Designing a nanobody against an archaeal pentapeptide repeat protein

The starting design was a 125-residue nanobody lying against a largely loop-built surface of a pentapeptide repeat-containing protein from a Micrarchaeota archaeon. All outcomes below are predictions drawn from modeled target–binder complexes, and neither structures nor binding were measured.

Target sequence: MGMIKSAKESGKAVDLRSKSLSGVDLSKLDLSEAKLSRANLKGANLSKANLERADLSDANLEGANLTDANLAFAKLDRANFKKTNLTGVDLSKVDMDNVKD

Starting nanobody: QVQLQESGGGLVQPGGSLRLSCAASGLTFSDYQMGWFRQAPGKEREFVAMINWDGGSTDYADSVKGRFTISRDNGKNTVYLQMDSLKPEDTAVYYCAAVGNVDPDDSSGRLKASWGQGTQVTVSS

Predicted structure:
Amino acid sequence: MGMIKSAKESGKAVDLRSKSLSGVDLSKLDLSEAKLSRANLKGANLSKANLERADLSDANLEGANLTDANLAFAKLDRANFKKTNLTGVDLSKVDMDNVKD
Amino acid sequence: QVQLQESGGGLVQPGGSLRLSCAASGLTFSDYQMGWFRQAPGKEREFVAMINWDGGSTDYADSVKGRFTISRDNGKNTVYLQMDSLKPEDTAVYYCAAVGNVDPDDSSGRLKASWGQGTQVTVSS
Repeated sequence: MGMIKSAKESGKAVDLRSKSLSGVDLSKLDLSEAKLSRANLKGANLSKANLERADLSDANLEGANLTDANLAFAKLDRANFKKTNLTGVDLSKVDMDNVKD
Repeated sequence: QVQLQESGGGLVQPGGSLRLSCAASGLTFSDYQMGWFRQAPGKEREFVAMINWDGGSTDYADSVKGRFTISRDNGKNTVYLQMDSLKPEDTAVYYCAAVGNVDPDDSSGRLKASWGQGTQVTVSS
């Protein structure tokens, strides 16, 4: 919490790369453009968080609660979404342009 | 290899109903959110409905709330879309999707989803 508040007050992107955040309550936070690559977010509460353009590449989101979170334009490469709750997430804003018939 | 195969599309009159099915193979189906999307001619693909991995939560686009119902049967690796009170604006190709990273070897820098081939739904008088 202090790291997030301090980064936003200074105008810097939140940097939580490789952090162990398992089960942590991050709900409703402004984590836009946050650096979360390789973070362990297993079971974390991210409900209603703003993750627009956040880098979640290689993050572990297994069992995380992303209800009503904003994931627009987030980087999700190799992130683990097993049993992640995506209810209320606007999936039209996730990059899905490479789908083939 | 993950495969999603939609079925149940067709031509119906306004006010009619269709039930779409999407059979999945090559993944642990009960680990993933499933969704339905649609794309009308000349339009961008849009979200229709989503159901969480165990079926406990659903979400719908405002344009289909009260008319469409998503469900899943994890024992049959199948997700369904019951479409009632169909309107001409529902005309589109409907795509089933399994959301999440189902290909651990891809380093392309984009969200991996497994998509079906689509099934055409046409609502006209």

Numbering runs sequentially along each chain, without an antibody scheme. The nanobody's CDR1 and CDR2 loops covered target K83 through G88, while CDR3 reached target L76, D77 and F81. Framework residues F37, F47, R45 and W115 rested on a hydrophobic patch formed by target L91, M96 and V99. Each design was made from, and compared with, the best one so far, called the template.

The first design combined S30→D, W53→E and G100→Y. In CDR2, W53 had lain against target K83 and hydrogen-bonded to its backbone. S30 had grazed that lysine, and G100 had grazed target F81. The design ranked worse, and the model could not place it reliably. Glutamate may have been a poor substitute for a broad ring against the lysine's hydrocarbon stem, though the mutations were not separated.

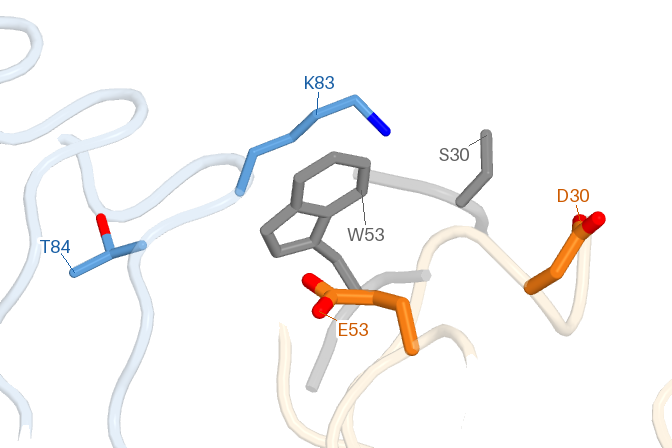
W53→E and S30→D near target K83 and T84, with old side chains gray, new ones orange and target residues blue. The close-ups each come from a single predicted structure, whose polar contacts are dashed; the text follows the consensus of the predictions, so the two can differ.

G100→I and S107→N both altered CDR3, where G100 had brushed target F81 and S107 had no lasting partner. This design was less likely to bind, by the model. Its position on the target was uncertain, leaving no contacts to explain the result.

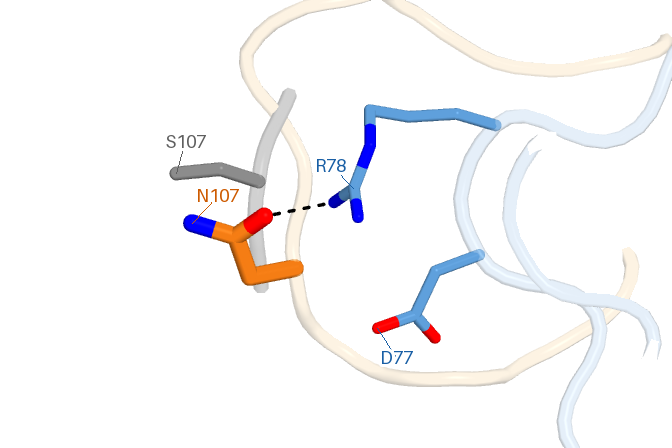
S107→N beside target D77 and R78.

D31→G, G109→V and A113→T came next. D31 had rested on target K83 with a hydrogen bond between their backbones, G109 had bonded through its backbone to target D77, and A113 had been free. The combination was predicted to be harmful. No dependable pose emerged, perhaps because two backbone anchors were altered together.

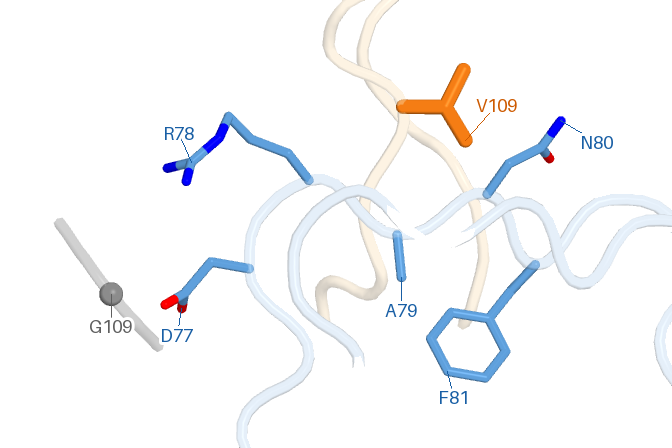
G109→V near target D77 through F81, with the variant laid onto the earlier pose.

Q33→V was tested alone. This CDR1 glutamine had touched target L86 and hydrogen-bonded to the backbone of target T84. The mutation was expected to enhance affinity, and the design became the template. Valine gave up the bond but stayed against L86, while binder N52 gained hydrogen bonds to target N85 and the L86 backbone. A compact nonpolar side chain probably suited the leucine and let CDR2 settle closer.

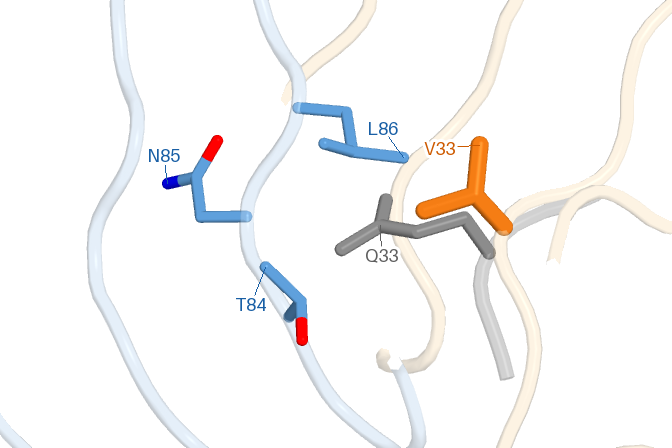
Q33→V beside target T84, N85 and L86.

The next design carried D54→N, V102→F and S108→R. Of these, only S108 had held the target, through a backbone hydrogen bond to D77. The design was inferior by the score. R108 merely skimmed target R78, and the other two positions remained unengaged. Binder G109 also lost its bond to target D77, so a loosened CDR3 may have contributed.

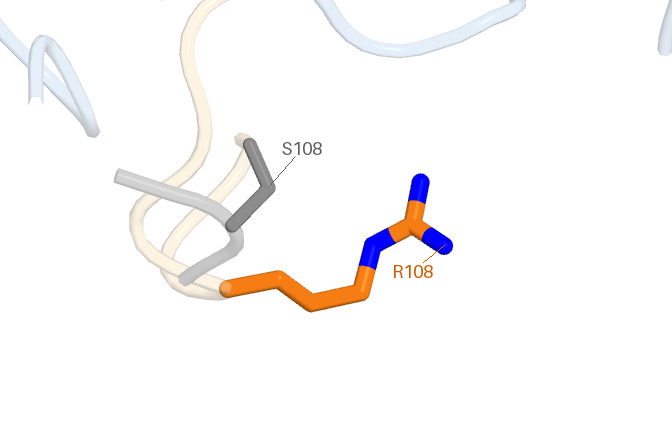
S108→R with the old binder laid onto the new pose, and no target residue close enough to draw.

G56→S was then paired with S108→R. G56 in CDR2 had made no regular contact, whereas S108 had bonded to target D77. The pair ranked worse. Neither new residue found a steady partner, binder D31 stopped packing against target K83, and binder N52 lost its bond to the target L86 backbone. Those uncompensated polar and packing changes may explain the decline.

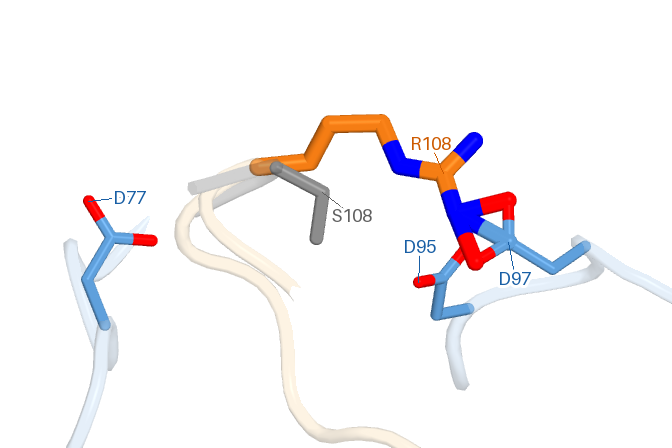
S108→R near target D77, D95 and D97.

D59→E, P104→A and K112→P followed. K112 in CDR3 had formed a salt bridge with target D95, while D59 had lightly touched target T87 and G88, and P104 target R78. These mutations were expected to reduce affinity, and no reliable placement was found. Proline removes both the lysine's charge and a backbone hydrogen-bond donor, making it one plausible cause.

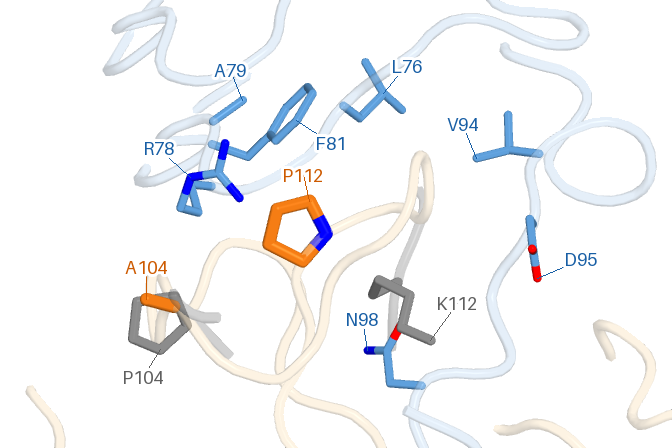
K112→P and P104→A near target R78, F81 and D95.

Another design made N52→F, S57→N and N101→S. N52 had hydrogen-bonded to target N85, T87 and the L86 backbone, with S57 loosely alongside. In CDR3, N101 had touched target F81 and bonded to the backbones of L76 and A79. The design was far less likely to bind, by the model, and its pose was unresolved. Phenylalanine cannot reproduce an amide's hydrogen bonds, and serine may have been too short to replace N101.

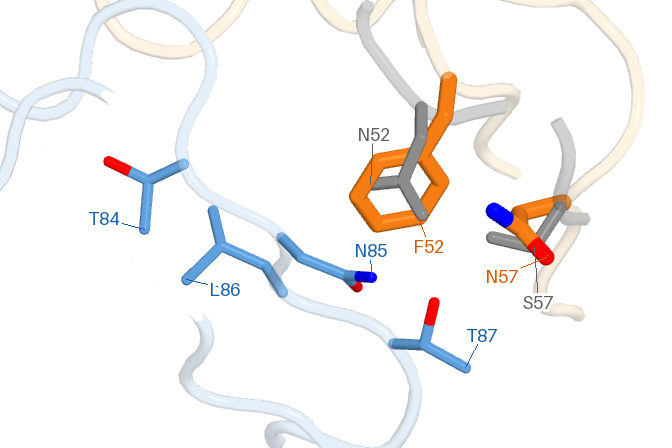
N52→F and S57→N beside target T84 through T87.

G109→A, K112→G and A113→P reworked the end of CDR3. G109 had bonded to target D77, K112 had paired with target D95, and A113 had grazed target V94 and N98. The result ranked far worse and could not be positioned with confidence. Losing a salt bridge while changing backbone flexibility at three sites may have disrupted this segment.

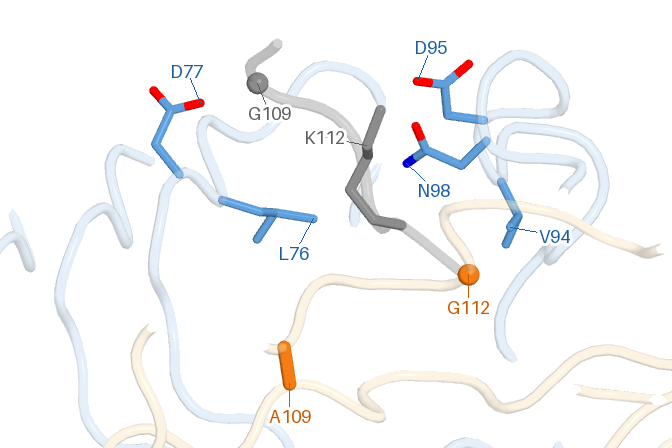
G109→A and K112→G near target D77, V94 and D95, with the variant laid onto the earlier pose.

Y32→V was combined with D54→N and S108→R. Y32 in CDR1 had leaned on target K82, D54 had been free, and S108 had bonded to target D77. This design was superior by the score and became the template. The nanobody shifted, with R108 bonding to the backbone of target D58 and binder S30 to target K83, while V32 and N54 had no steady partners. Since the other two mutations had fared worse alongside V102→F, removing the tyrosine may have permitted the shift, although Y32→V was never tested alone.

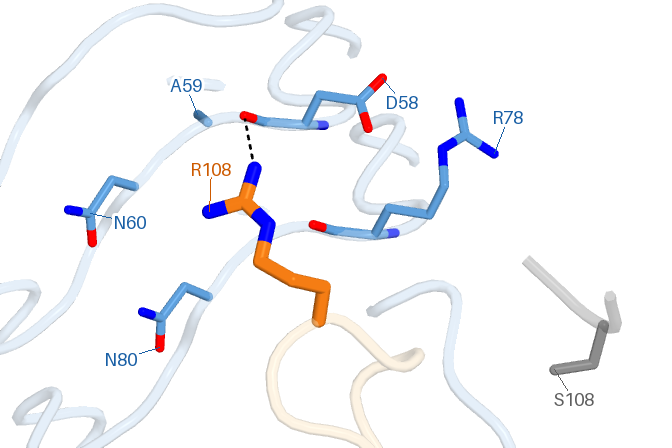
S108→R near target D58, R78 and N80, with the old binder laid onto the new pose.

G56→S and P104→D changed two positions that had no stable target contact in this template. Together they were predicted to be helpful, and both were carried forward. S56 just reached target N85 and D104 remained unengaged, so the contacts did little to explain the gain. G56→S had earlier appeared in a lower-ranked design, suggesting that context mattered.

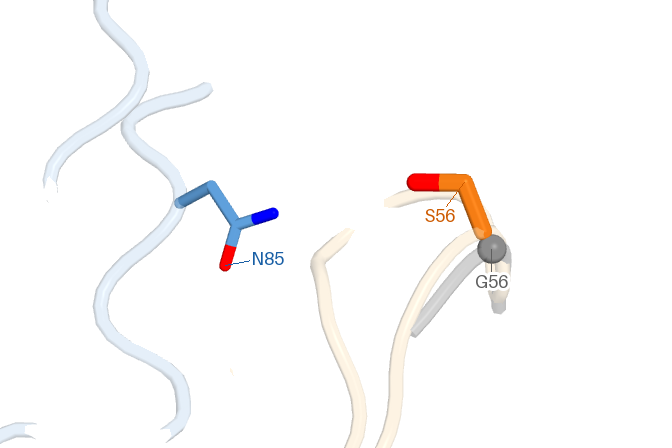
G56→S beside target N85.

N52→H, N101→F, L111→S and K112→F were introduced together. N52 had rested on target N85, N101 had touched target F81 and bonded to its backbone, and K112 had lain against target D97. L111 had contacted target F81 and M96 and shared a backbone bond with D97. The design was far inferior by the score. In a shifted pose, H52 contacted target N85 through T87 and F112 reached the hydrophobic residues around F81, but F101 and S111 hardly engaged. Binder S30 and W53 also lost their bonds to target K83. The new packing apparently could not replace these anchors.

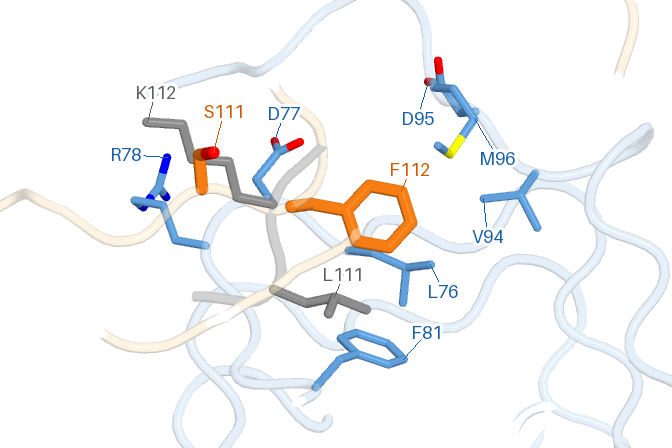
L111→S and K112→F near target L76, F81, V94 and M96, with the old binder laid onto the new pose.

The next mutations were I51→K, S56→H, V99→L and D105→Y. Binder V99 in CDR3 had sat against target L91, while I51, S56 and D105 had only grazed target T87, N85 and K82, respectively. The set was predicted to be very harmful and gave no trustworthy pose. Leucine may have crowded the L91 contact, or lysine may have unsettled a position that usually faces the nanobody's core.

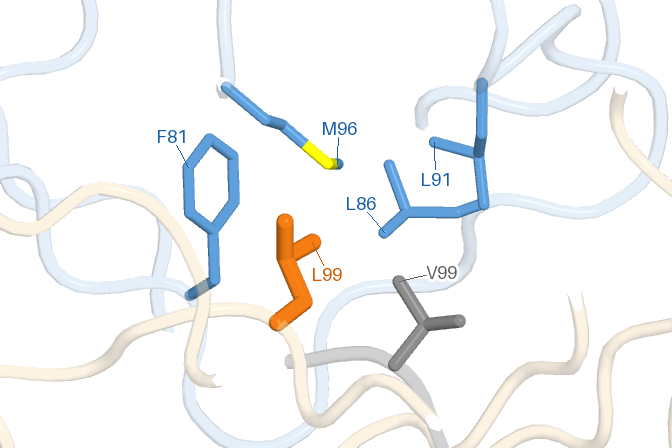
V99→L near target F81, L86, L91 and M96.

I51→T, D59→G, G109→P and A113→V came together. I51 had brushed target T87, D59 had rested on T87 and G88, and G109 had skimmed target R78 and A79. A113 had touched target M96 and formed backbone bonds with target D97 and V99. Affinity was expected to fall sharply. T51 and P109 kept their faint contacts, G59 barely reached T87, and V113 retained M96 but lost both backbone bonds. Binder R110 also lost salt bridges to target D77 and D95. CDR3 had probably slipped out of alignment with the target's short strand.

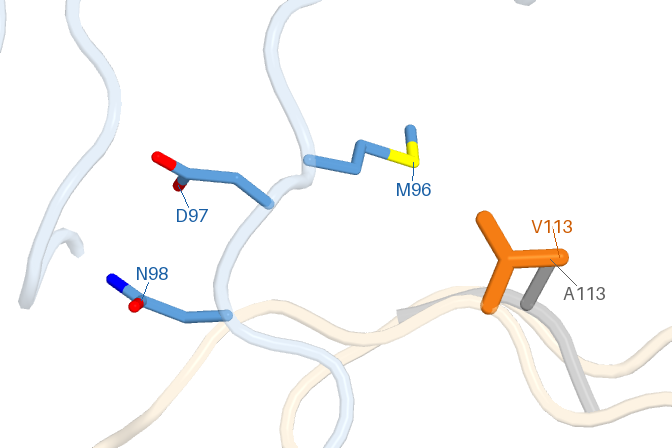
A113→V beside target M96, D97 and N98.

V33→Y, W53→Q, G109→D and K112→R spanned all three CDRs. V33 had contacted target L86, W53 had held target K83, G109 had skimmed target R78 and A79, and K112 had touched target D97. This design ranked far worse, with no convincing placement. Tyrosine may have been too large beside L86, and glutamine lacked tryptophan's broad surface, but neither effect was isolated.

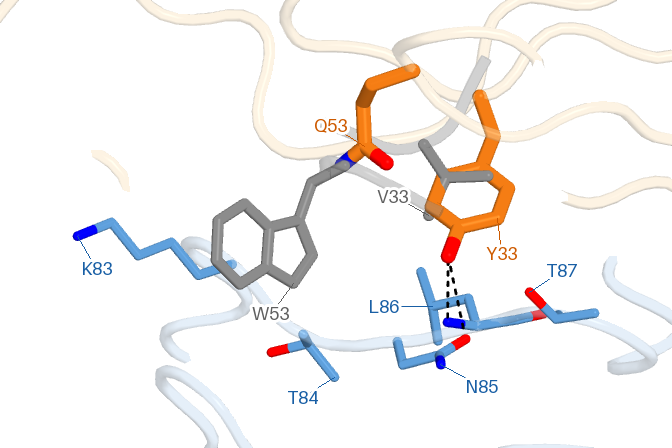
V33→Y and W53→Q beside target K83 through T87.

S57→T accompanied S107→D, R108→N and G109→L. S57 had hydrogen-bonded to target N85 and T87, and S107 had touched target N80. R108 had grazed target R78, as had G109, which also brushed A79. The design was more likely to bind, by the model, and became the template. T57 preserved both bonds, D107 lost contact, and N108 stayed peripheral. L109 spread across target R78, A79 and N80 and formed a backbone bond with R78, while binder S30 and N101 gained bonds to target K83 and K82, respectively. Leucine plausibly covered a surface glycine had left open, though credit belonged to the set.

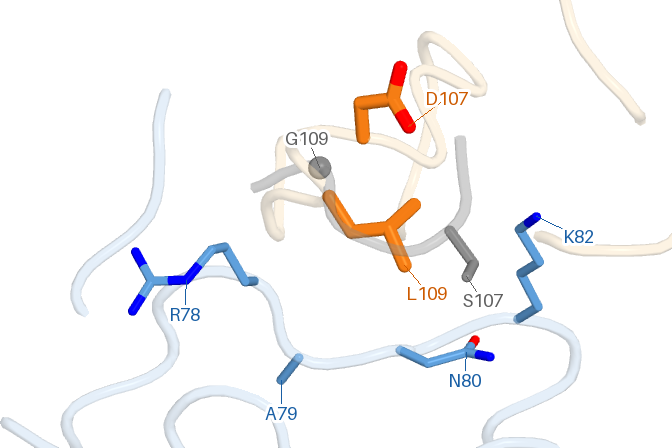
G109→L and S107→D near target R78, A79, N80 and K82.

V99→A was tested alone, trimming the binder valine that lay against target L91. It was expected to reduce affinity greatly. Alanine scarcely reached L91, binder M50 lost that leucine too, and binder T57 and D59 lost contacts with target T87 and G88. Valine's two methyl groups probably filled a hydrophobic space that also supported the seating of CDR2.

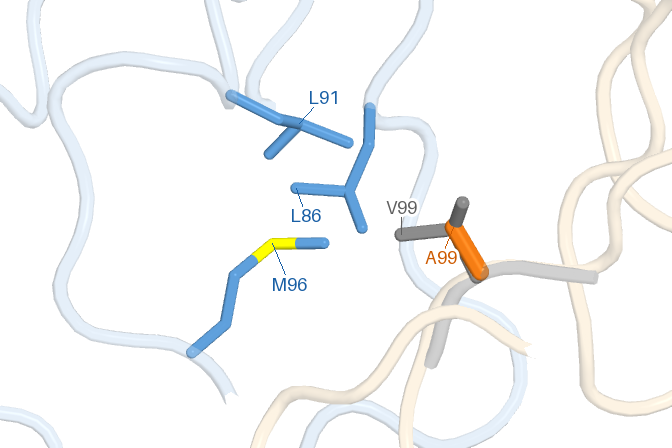
V99→A near target L86, L91 and M96.

D31→E, N52→Y, D59→N and L109→R altered four contacting residues. D31 had touched target K82 and held K83 through a salt bridge and a backbone bond. N52 had rested on target N85, D59 on target G88, and L109 on target R78 through N80. The design was far inferior by the score, and its pose was uncertain. Tyrosine may have crowded N85, and arginine may have been repelled by R78.

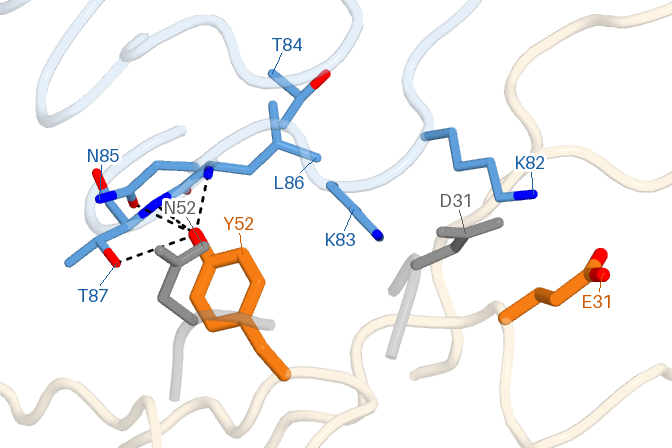
N52→Y and D31→E beside target K82 through T87.

The best design overall was the one that introduced S57→T, S107→D, R108→N and G109→L, retaining Y32→V, Q33→V, D54→N, G56→S and P104→D. It ranked far better than the start, and its interface was predicted with confidence.

Final nanobody: QVQLQESGGGLVQPGGSLRLSCAASGLTFSDVVMGWFRQAPGKEREFVAMINWNGSTTDYADSVKGRFTISRDNGKNTVYLQMDSLKPEDTAVYYCAAVGNVDDDDDNLRLKASWGQGTQVTVSS

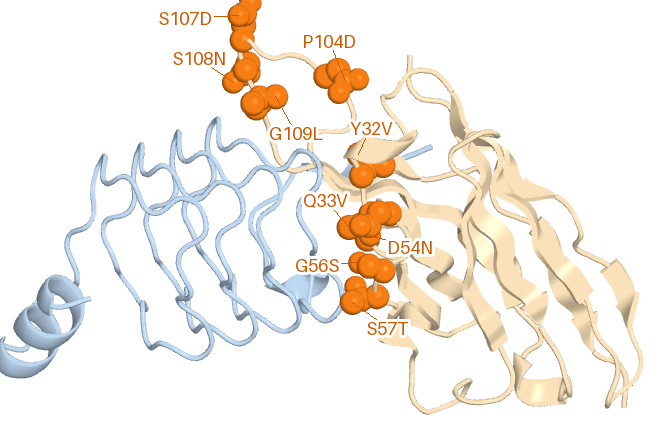
The final complex, with the target pale blue, the binder pale orange and side chains differing from the start as orange spheres.

The predictions favored closely fitted nonpolar side chains against the target's hydrophobic residues. Binder V33 on target L86 and binder V99 on target L91 had the clearest support, from single mutations. Binder M50 also covered L91, L111 met target F81 and M96, and L109 lay across target R78 through N80.

Around these, the models favored polar partners. Binder S30, D31 and W53 held target K83, while N52 and T57 met target N85, with T57 also bonding to T87. Binder N101 bonded to the target F81 and K82 backbones, D106 and R110 paired with the opposite charges of target K82 and D97, and L111 and A113 made backbone bonds to the D97–V99 strand.

The clearest thing to avoid, by the predictions, was shrinking binder V99. Rings at binder position 52 and replacements of D31, W53, D59, N101, K112 or A113 also appeared only in lower-ranked designs, though always alongside other mutations, so those cautions were less certain.